# Side-chain swaps in a nanobody against a BolA family protein

A histidine on a helix of the target lies against a tyrosine of the starting nanobody, with charged and nonpolar side chains nearby. The target is a BolA family transcriptional regulator from a Pelagibacteraceae bacterium. All structures and binding effects here are model predictions, and experiments might show otherwise.

Target: MNLDNIKILLQDISQFEILEIIDNSAKHKGHTGVENSSTMLTHVELRILNKNNLNKIDIHRTIHKKLDSVFKFGLHSLEIKISNR

Starting nanobody: QVQLQESGGGLVQAGGSLRLSCAASGRTDSIGYMGWFRQAPGKEREFVTAIYLWGSRTNYADSVKGRFTISRDNAKNTAYLQMNSLKPEDTAVYYCAGLDYSRTFDPDEFEYWGQGTQVTVSS

Computed backbone of the complex, before any changes:
Amino acid sequence: MNLDNIKILLQDISQFEILEIIDNSAKHKGHTGVENSSTMLTHVELRILNKNNLNKIDIHRTIHKKLDSVFKFGLHSLEIKISNR
Amino acid sequence: QVQLQESGGGLVQAGGSLRLSCAASGRTDSIGYMGWFRQAPGKEREFVTAIYLWGSRTNYADSVKGRFTISRDNAKNTAYLQMNSLKPEDTAVYYCAGLDYSRTFDPDEFEYWGQGTQVTVSS
């Protein structure tokens, strides 16, 4: 599982825009509950443009639903930052 | 405000089973994760398990894997902990806990807490 898989899972979202997808796994190596593996994607940060004034809870739920399979392959943390610009 | 209320604790024989429930009230749509922690007398509270309410993700402490199962019923705003193959070392007060939808999963950062329910496993 890598960032290209994340891009594919999110590519058909039309309600809001994905501005950035950031792999923060190296910054959190050795974090509690994270197995130390160089091949694992464990920490991802998403930057979102909320161009349609959607409820933030709904944005989070949509993203988590699309990425549900990534969590079972070792994603430990998903950080979502939402802007309206 | 989110309020959590546990139920289902009690006394059970070693090797037995028990099911805990945690009902959430208040702003329940803002909860991302629900989970369980436990604290034995004289010990620090420890993470047991958590579930993301809007997907299929679960997390388990190594000490309970294969024996405990977390599940949820979002229509009832309730999480469940099925505890099988119970051991005396599982004796503790079990706390339901919750984490806001906007937070990343971290067992040290849970922010909503129930009052606790006693589980006692006799040999």

Numbering is sequential along each chain, not by an antibody scheme. Every swap is in the nanobody, and each variant is built on and compared with the template, the best design so far.

## Phe105→Leu

Q: Phe105, in CDR3, makes no lasting target contact. What does leucine do there?

A: The variant ranks worse. Leucine makes no lasting contact either, so contacts do not explain the result. The ring may support the loop's shape.

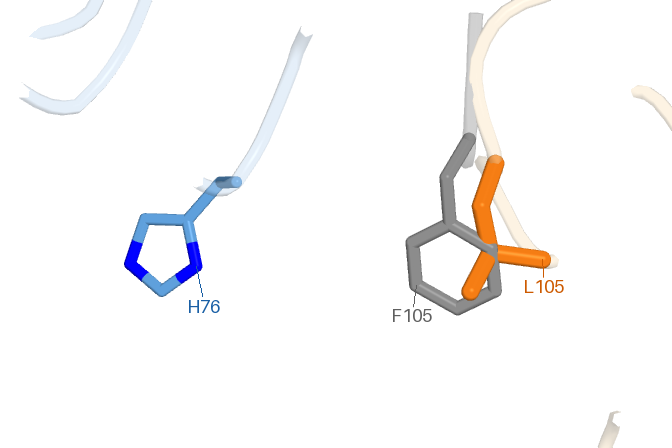
Phe105→Leu near target His76, with the old side chain gray, the new one orange and target residues blue. These views use one predicted model apiece and draw its polar contacts as dashes; the text follows the consensus of the predictions, so the two can differ.

## Gly55→Asn and Thr104→His

Q: Gly55 in CDR2 grazes target Asp68, and Thr104 in CDR3 rests on target Ser77. How do asparagine and histidine fare?

A: Computed binding goes down sharply. No reliable bound arrangement emerges, and either larger side chain could be responsible.

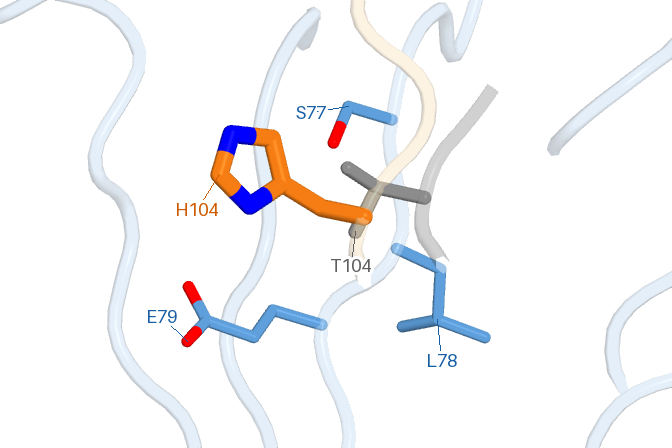
Thr104→His beside target Ser77, Leu78 and Glu79.

## Ser30→Arg and Tyr52→Asn

Q: Ser30 in CDR1 brushes target Ile57, while Tyr52 in CDR2 lies against target His64. What follows from swapping both?

A: The pair is expected to hurt badly. The nanobody's placement becomes uncertain. Losing the ring against the histidine is a plausible cause, though the arginine may contribute.

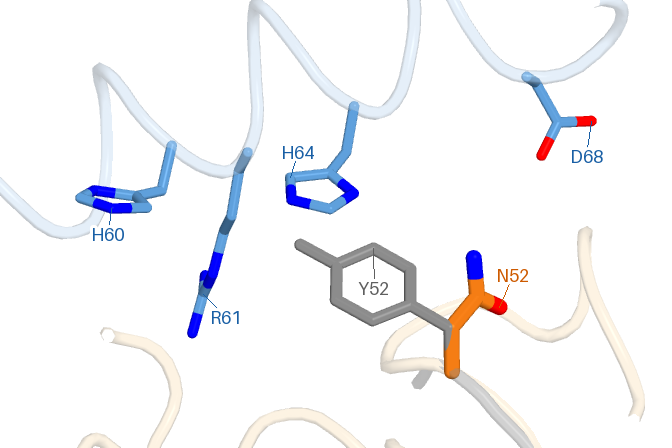
Tyr52→Asn overlaid on the template's pose, near target His60, Arg61, His64 and Asp68.

## Tyr101→Gln

Q: Tyr101 in CDR3 presses against target Lys56, Ile57 and His60. What happens with glutamine?

A: This variant ranks far worse, with no dependable pose. A flexible amide probably cannot cover that patch as a broad aromatic ring does.

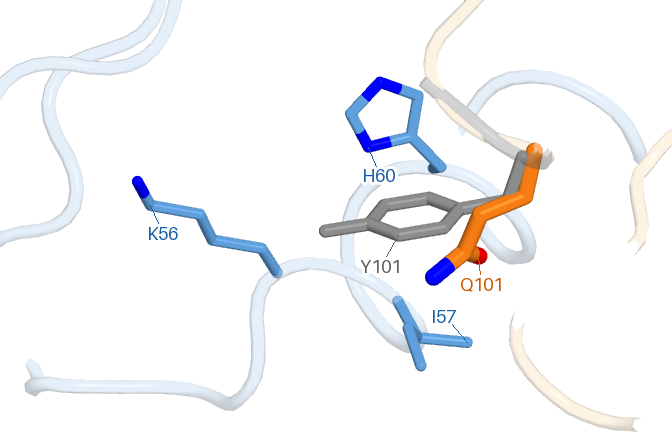
Tyr101→Gln overlaid on the template's pose, near target Lys56, Ile57 and His60.

## Phe105→His

Q: What if Phe105, which has no stable hold on the target, becomes histidine?

A: Computed binding falls steeply, and the complex is no longer confidently placed. With the leucine result, this suggests the loop depends on a large nonpolar ring here.

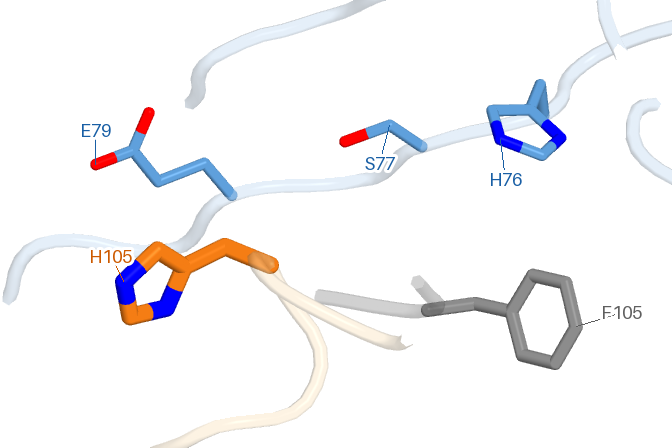
Phe105→His overlaid on the template's pose, near target His76, Ser77 and Glu79.

## Thr104→Asn

Q: Thr104 sits against Ser77 on a target strand. How does asparagine compare?

A: It ranks far better, and this variant becomes the template. Asn104 touches target Ser77 and Leu78, hydrogen-bonding to the serine and to the leucine's backbone. Its amide, both donor and acceptor, seems well matched to the strand's exposed polar groups.

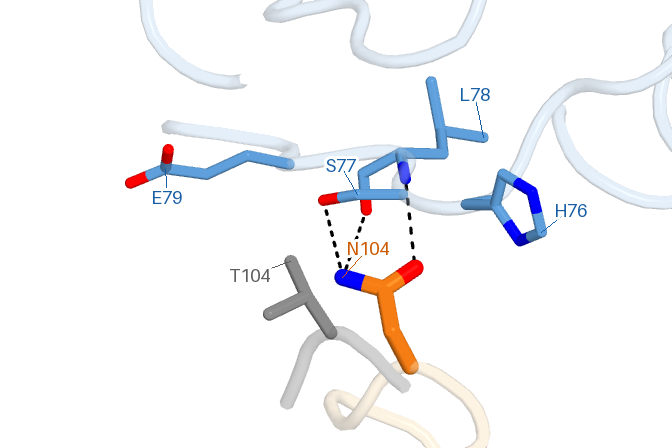
Thr104→Asn beside target His76, Ser77, Leu78 and Glu79.

## Trp54→Tyr and Gly55→Arg

Q: In CDR2, Trp54 leans on target Arg61 and Gly55 skims target Asp68. What do tyrosine and arginine bring?

A: Together they are expected to hurt greatly. Tyr54 keeps the Arg61 contact and adds a hydrogen bond, while Arg55 touches target Lys65 and forms a salt bridge with Asp68. However, nanobody Ser56 loses both its hydrogen bonds to Asp68, which may outweigh the gains.

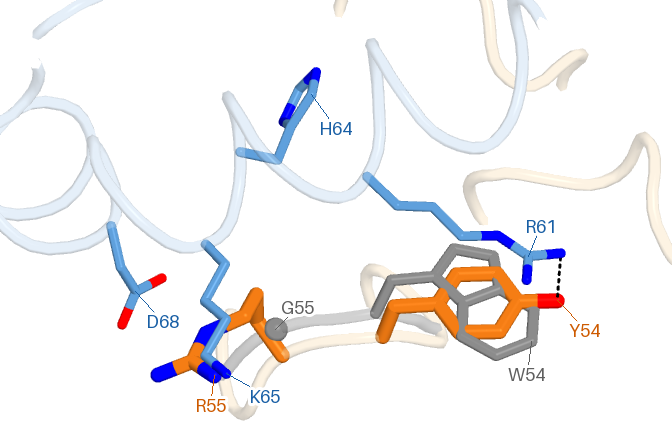
Trp54→Tyr and Gly55→Arg with target Arg61, His64, Lys65 and Asp68.

## Tyr52→Leu and Tyr101→Phe

Q: Tyr52 contacts target His64, and Tyr101 now covers target Ile57 and His60. How do less polar replacements do?

A: The variant ranks much worse. Phe101 keeps both contacts, whereas Leu52 only grazes target His64 and Asp68. That points toward position 52, although the lost hydroxyl at 101 could also matter.

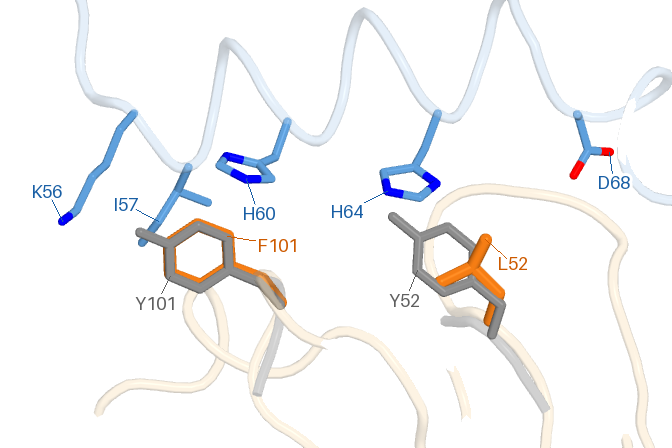
Tyr52→Leu and Tyr101→Phe with target Lys56, Ile57, His60, His64 and Asp68.

## Gly55→Tyr and Asn104→Glu

Q: Gly55 hardly reaches target Asp68, while Asn104 hydrogen-bonds to target Ser77 and Leu78. What is the effect of tyrosine and glutamate?

A: Computed binding drops a long way, without a trustworthy pose. Glutamate lacks the amide's donor and tyrosine may crowd CDR2, but their effects cannot be separated.

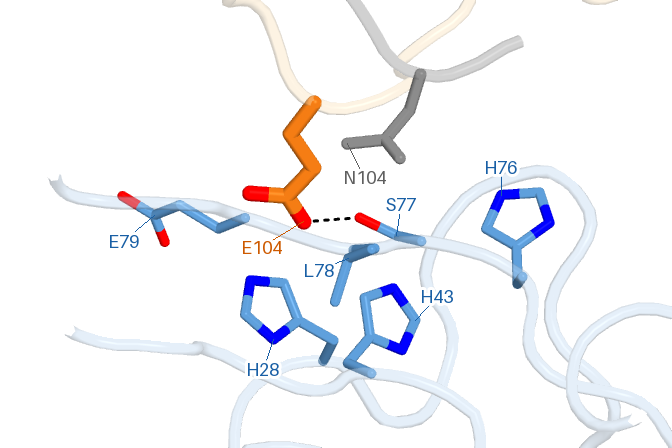
Asn104→Glu near target His76, Ser77, Leu78 and Glu79.

## Gly55→Arg

Q: What if Gly55, lightly touching target Asp68, becomes arginine with no other swap?

A: The swap is expected to hurt. Arg55 again meets target Lys65 and pairs with Asp68, and nanobody Ser56 again loses its bonds, so the salt bridge appears a poor trade in this setting. The larger drop when Trp54→Tyr is included suggests that tyrosine carries its own cost.

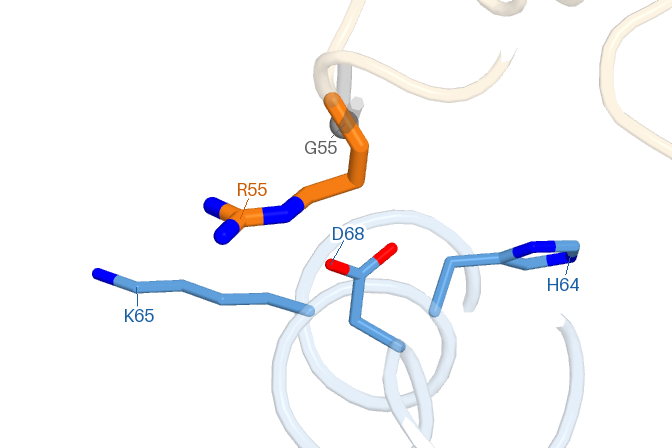
Gly55→Arg with target His64, Lys65 and Asp68.

## Ser102→Asn

Q: Ser102 in CDR3 just brushes target His60. What does asparagine change?

A: The variant ranks about level, so the template stays. Asn102 lies more fully against His60, but that contact apparently adds little.

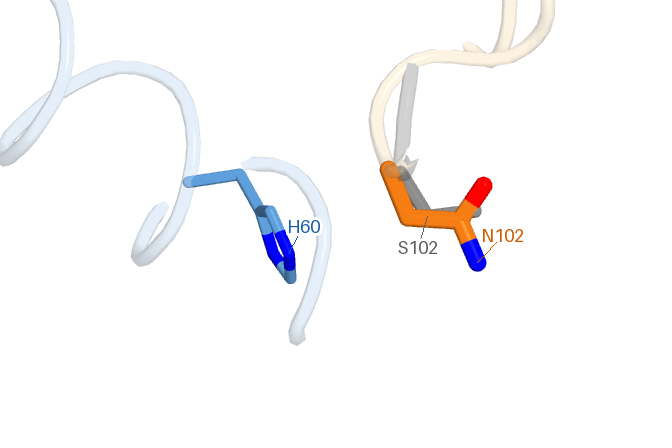
Ser102→Asn beside target His60.

## Ser102→Gln

Q: And if Ser102, at the fringe of target His60, becomes the longer glutamine?

A: Computed binding is essentially unchanged. Gln102 also only grazes the histidine, suggesting a peripheral position that tolerates polar side chains.

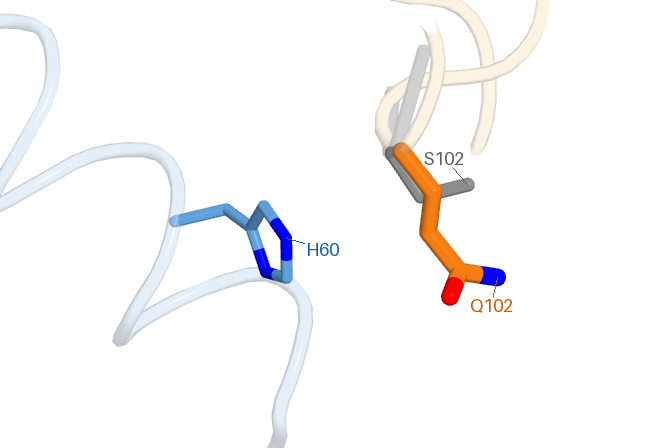
Ser102→Gln beside target His60.

## Gly55→Arg and Arg57→Gln

Q: Gly55 skims target Asp68. Nearby, Arg57 now hydrogen-bonds to target His64, forms a salt bridge with Asp68 and rests on Phe71. What happens when both change?

A: Computed binding goes up, and both swaps enter the template. Arg55 hydrogen-bonds to His64 and lies against His64, Asp68 and Phe71. Gln57 makes a backbone hydrogen bond to Asp68 and touches target Phe71 and Lys72, while nanobody Trp54 gains target Lys65.

Ser56 keeps its bonds this time. Arg55 seems to inherit much of Arg57's role, so this pocket may accommodate only one arginine. Arg57→Gln is not tested alone.

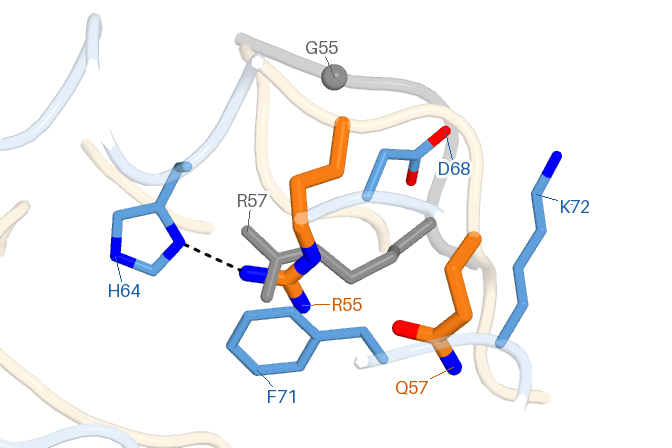
Gly55→Arg and Arg57→Gln with target His64, Asp68, Phe71 and Lys72.

## Arg55→Trp and Asn104→Asp

Q: Arg55 spans target His64, Asp68 and Phe71, and Asn104 bonds to target Ser77 and Leu78. How do tryptophan and aspartate perform?

A: They rank far worse, leaving the pose unresolved. One swap removes a positive charge near Asp68 and the other removes a donor at the strand. Either could account for the drop.

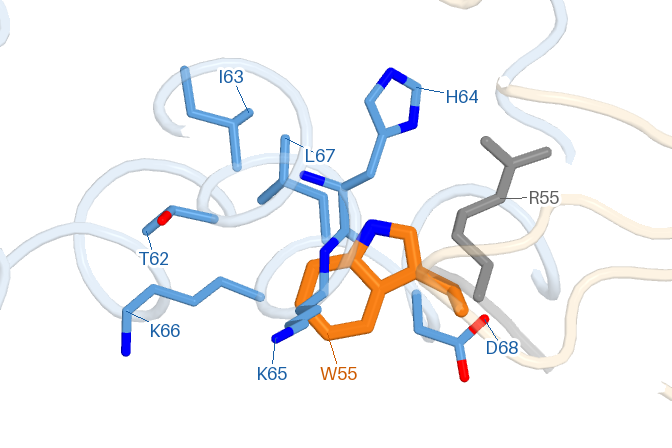
Arg55→Trp overlaid on the template's pose, near target His64, Lys65 and Asp68.

## Tyr52→His

Q: Tyr52 lies against target His64. What does a smaller ring do?

A: It is expected to help, and it joins the template. His52 keeps the contact, and nanobody Trp54 spreads onto target Ile57, His60 and His64. Nanobody Asp29 loses its backbone bond to target Arg61, and Gln57 lets go of Asp68 and Phe71. The compact ring may give the tryptophan room to settle, outweighing those losses.

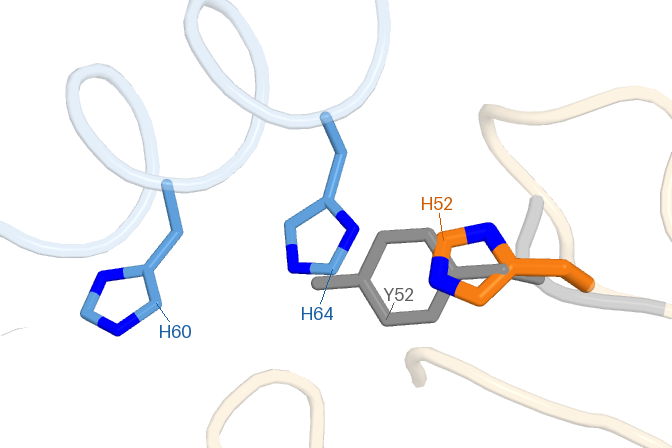
Tyr52→His with target His60 and His64.

## Trp54→Asp

Q: Trp54 covers target Ile57, His60, Arg61 and His64. What results from aspartate?

A: Computed binding goes down. Asp54 forms a salt bridge with Arg61 and touches target Lys65, and nanobody Asp29 picks up Ile57. One charge pair probably cannot replace the indole's broad coverage.

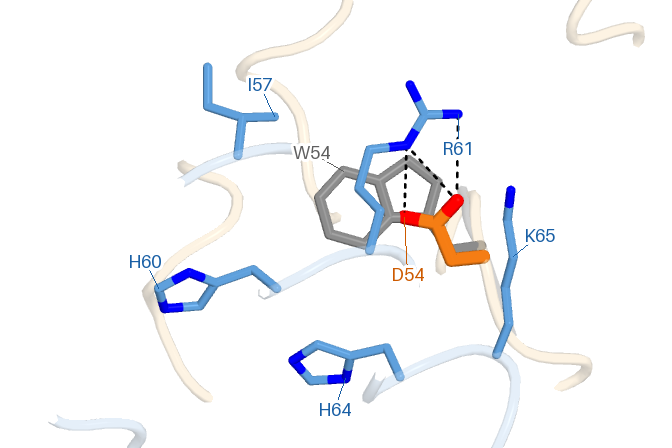
Trp54→Asp with target Ile57, His60, Arg61, His64 and Lys65.

## Arg55→Lys and Tyr101→Leu

Q: Arg55 bonds to target His64 and touches Asp68 and Phe71, while Tyr101 covers target Ile57 and His60. How do lysine and leucine compare?

A: The variant ranks far worse and has no convincing pose. Both swaps remove flat groups that may suit these surfaces, but neither can be singled out.

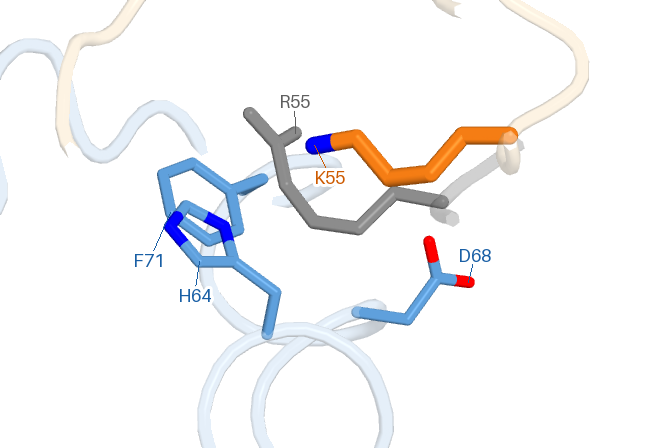
Arg55→Lys near target His64, Asp68 and Phe71.

## What this target wants

The best design carries Tyr52→His, Gly55→Arg, Arg57→Gln and Thr104→Asn. It ranks far better than the start, and its interface is predicted with confidence.

Final nanobody: QVQLQESGGGLVQAGGSLRLSCAASGRTDSIGYMGWFRQAPGKEREFVTAIHLWRSQTNYADSVKGRFTISRDNAKNTAYLQMNSLKPEDTAVYYCAGLDYSRNFDPDEFEYWGQGTQVTVSS

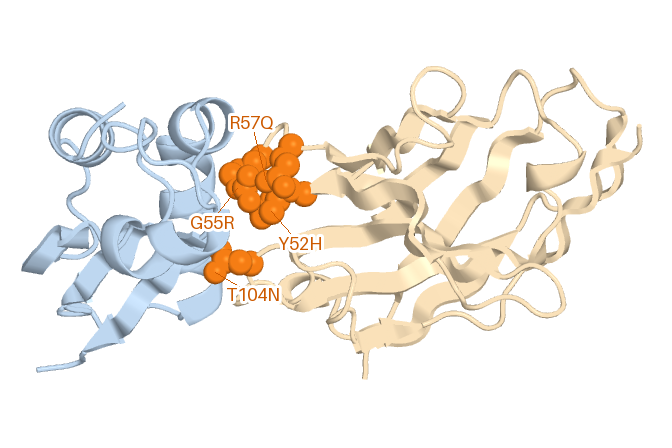
The final complex, with the target pale blue, the nanobody pale orange and side chains that differ from the start as orange spheres.

Along the target's helix, the predictions favor rings: a compact histidine at nanobody position 52 against His64, tryptophan at 54 across Ile57, His60, Arg61 and His64, and tyrosine at 101 over Ile57 and His60. They favor arginine at 55, reaching target His64, Asp68 and Phe71, when position 57 is glutamine. Nanobody Ser56 supplies hydrogen bonds to target Asp68 and Lys72.

At the target's strand, the preferred partner for Ser77 and the Leu78 backbone is a neutral asparagine at nanobody position 104. Position 102 tolerates the polar swaps tried, while Phe105 is best kept despite its lack of steady target contact.

The predictions argue against arginines at both 55 and 57, against trading the rings at 54 or 101 for smaller polar groups, and against salt bridges gained at the expense of Ser56's bonds or Trp54's coverage. Acids at 104 and bulky rings at 55 also look unfavorable, though they appear only in paired swaps.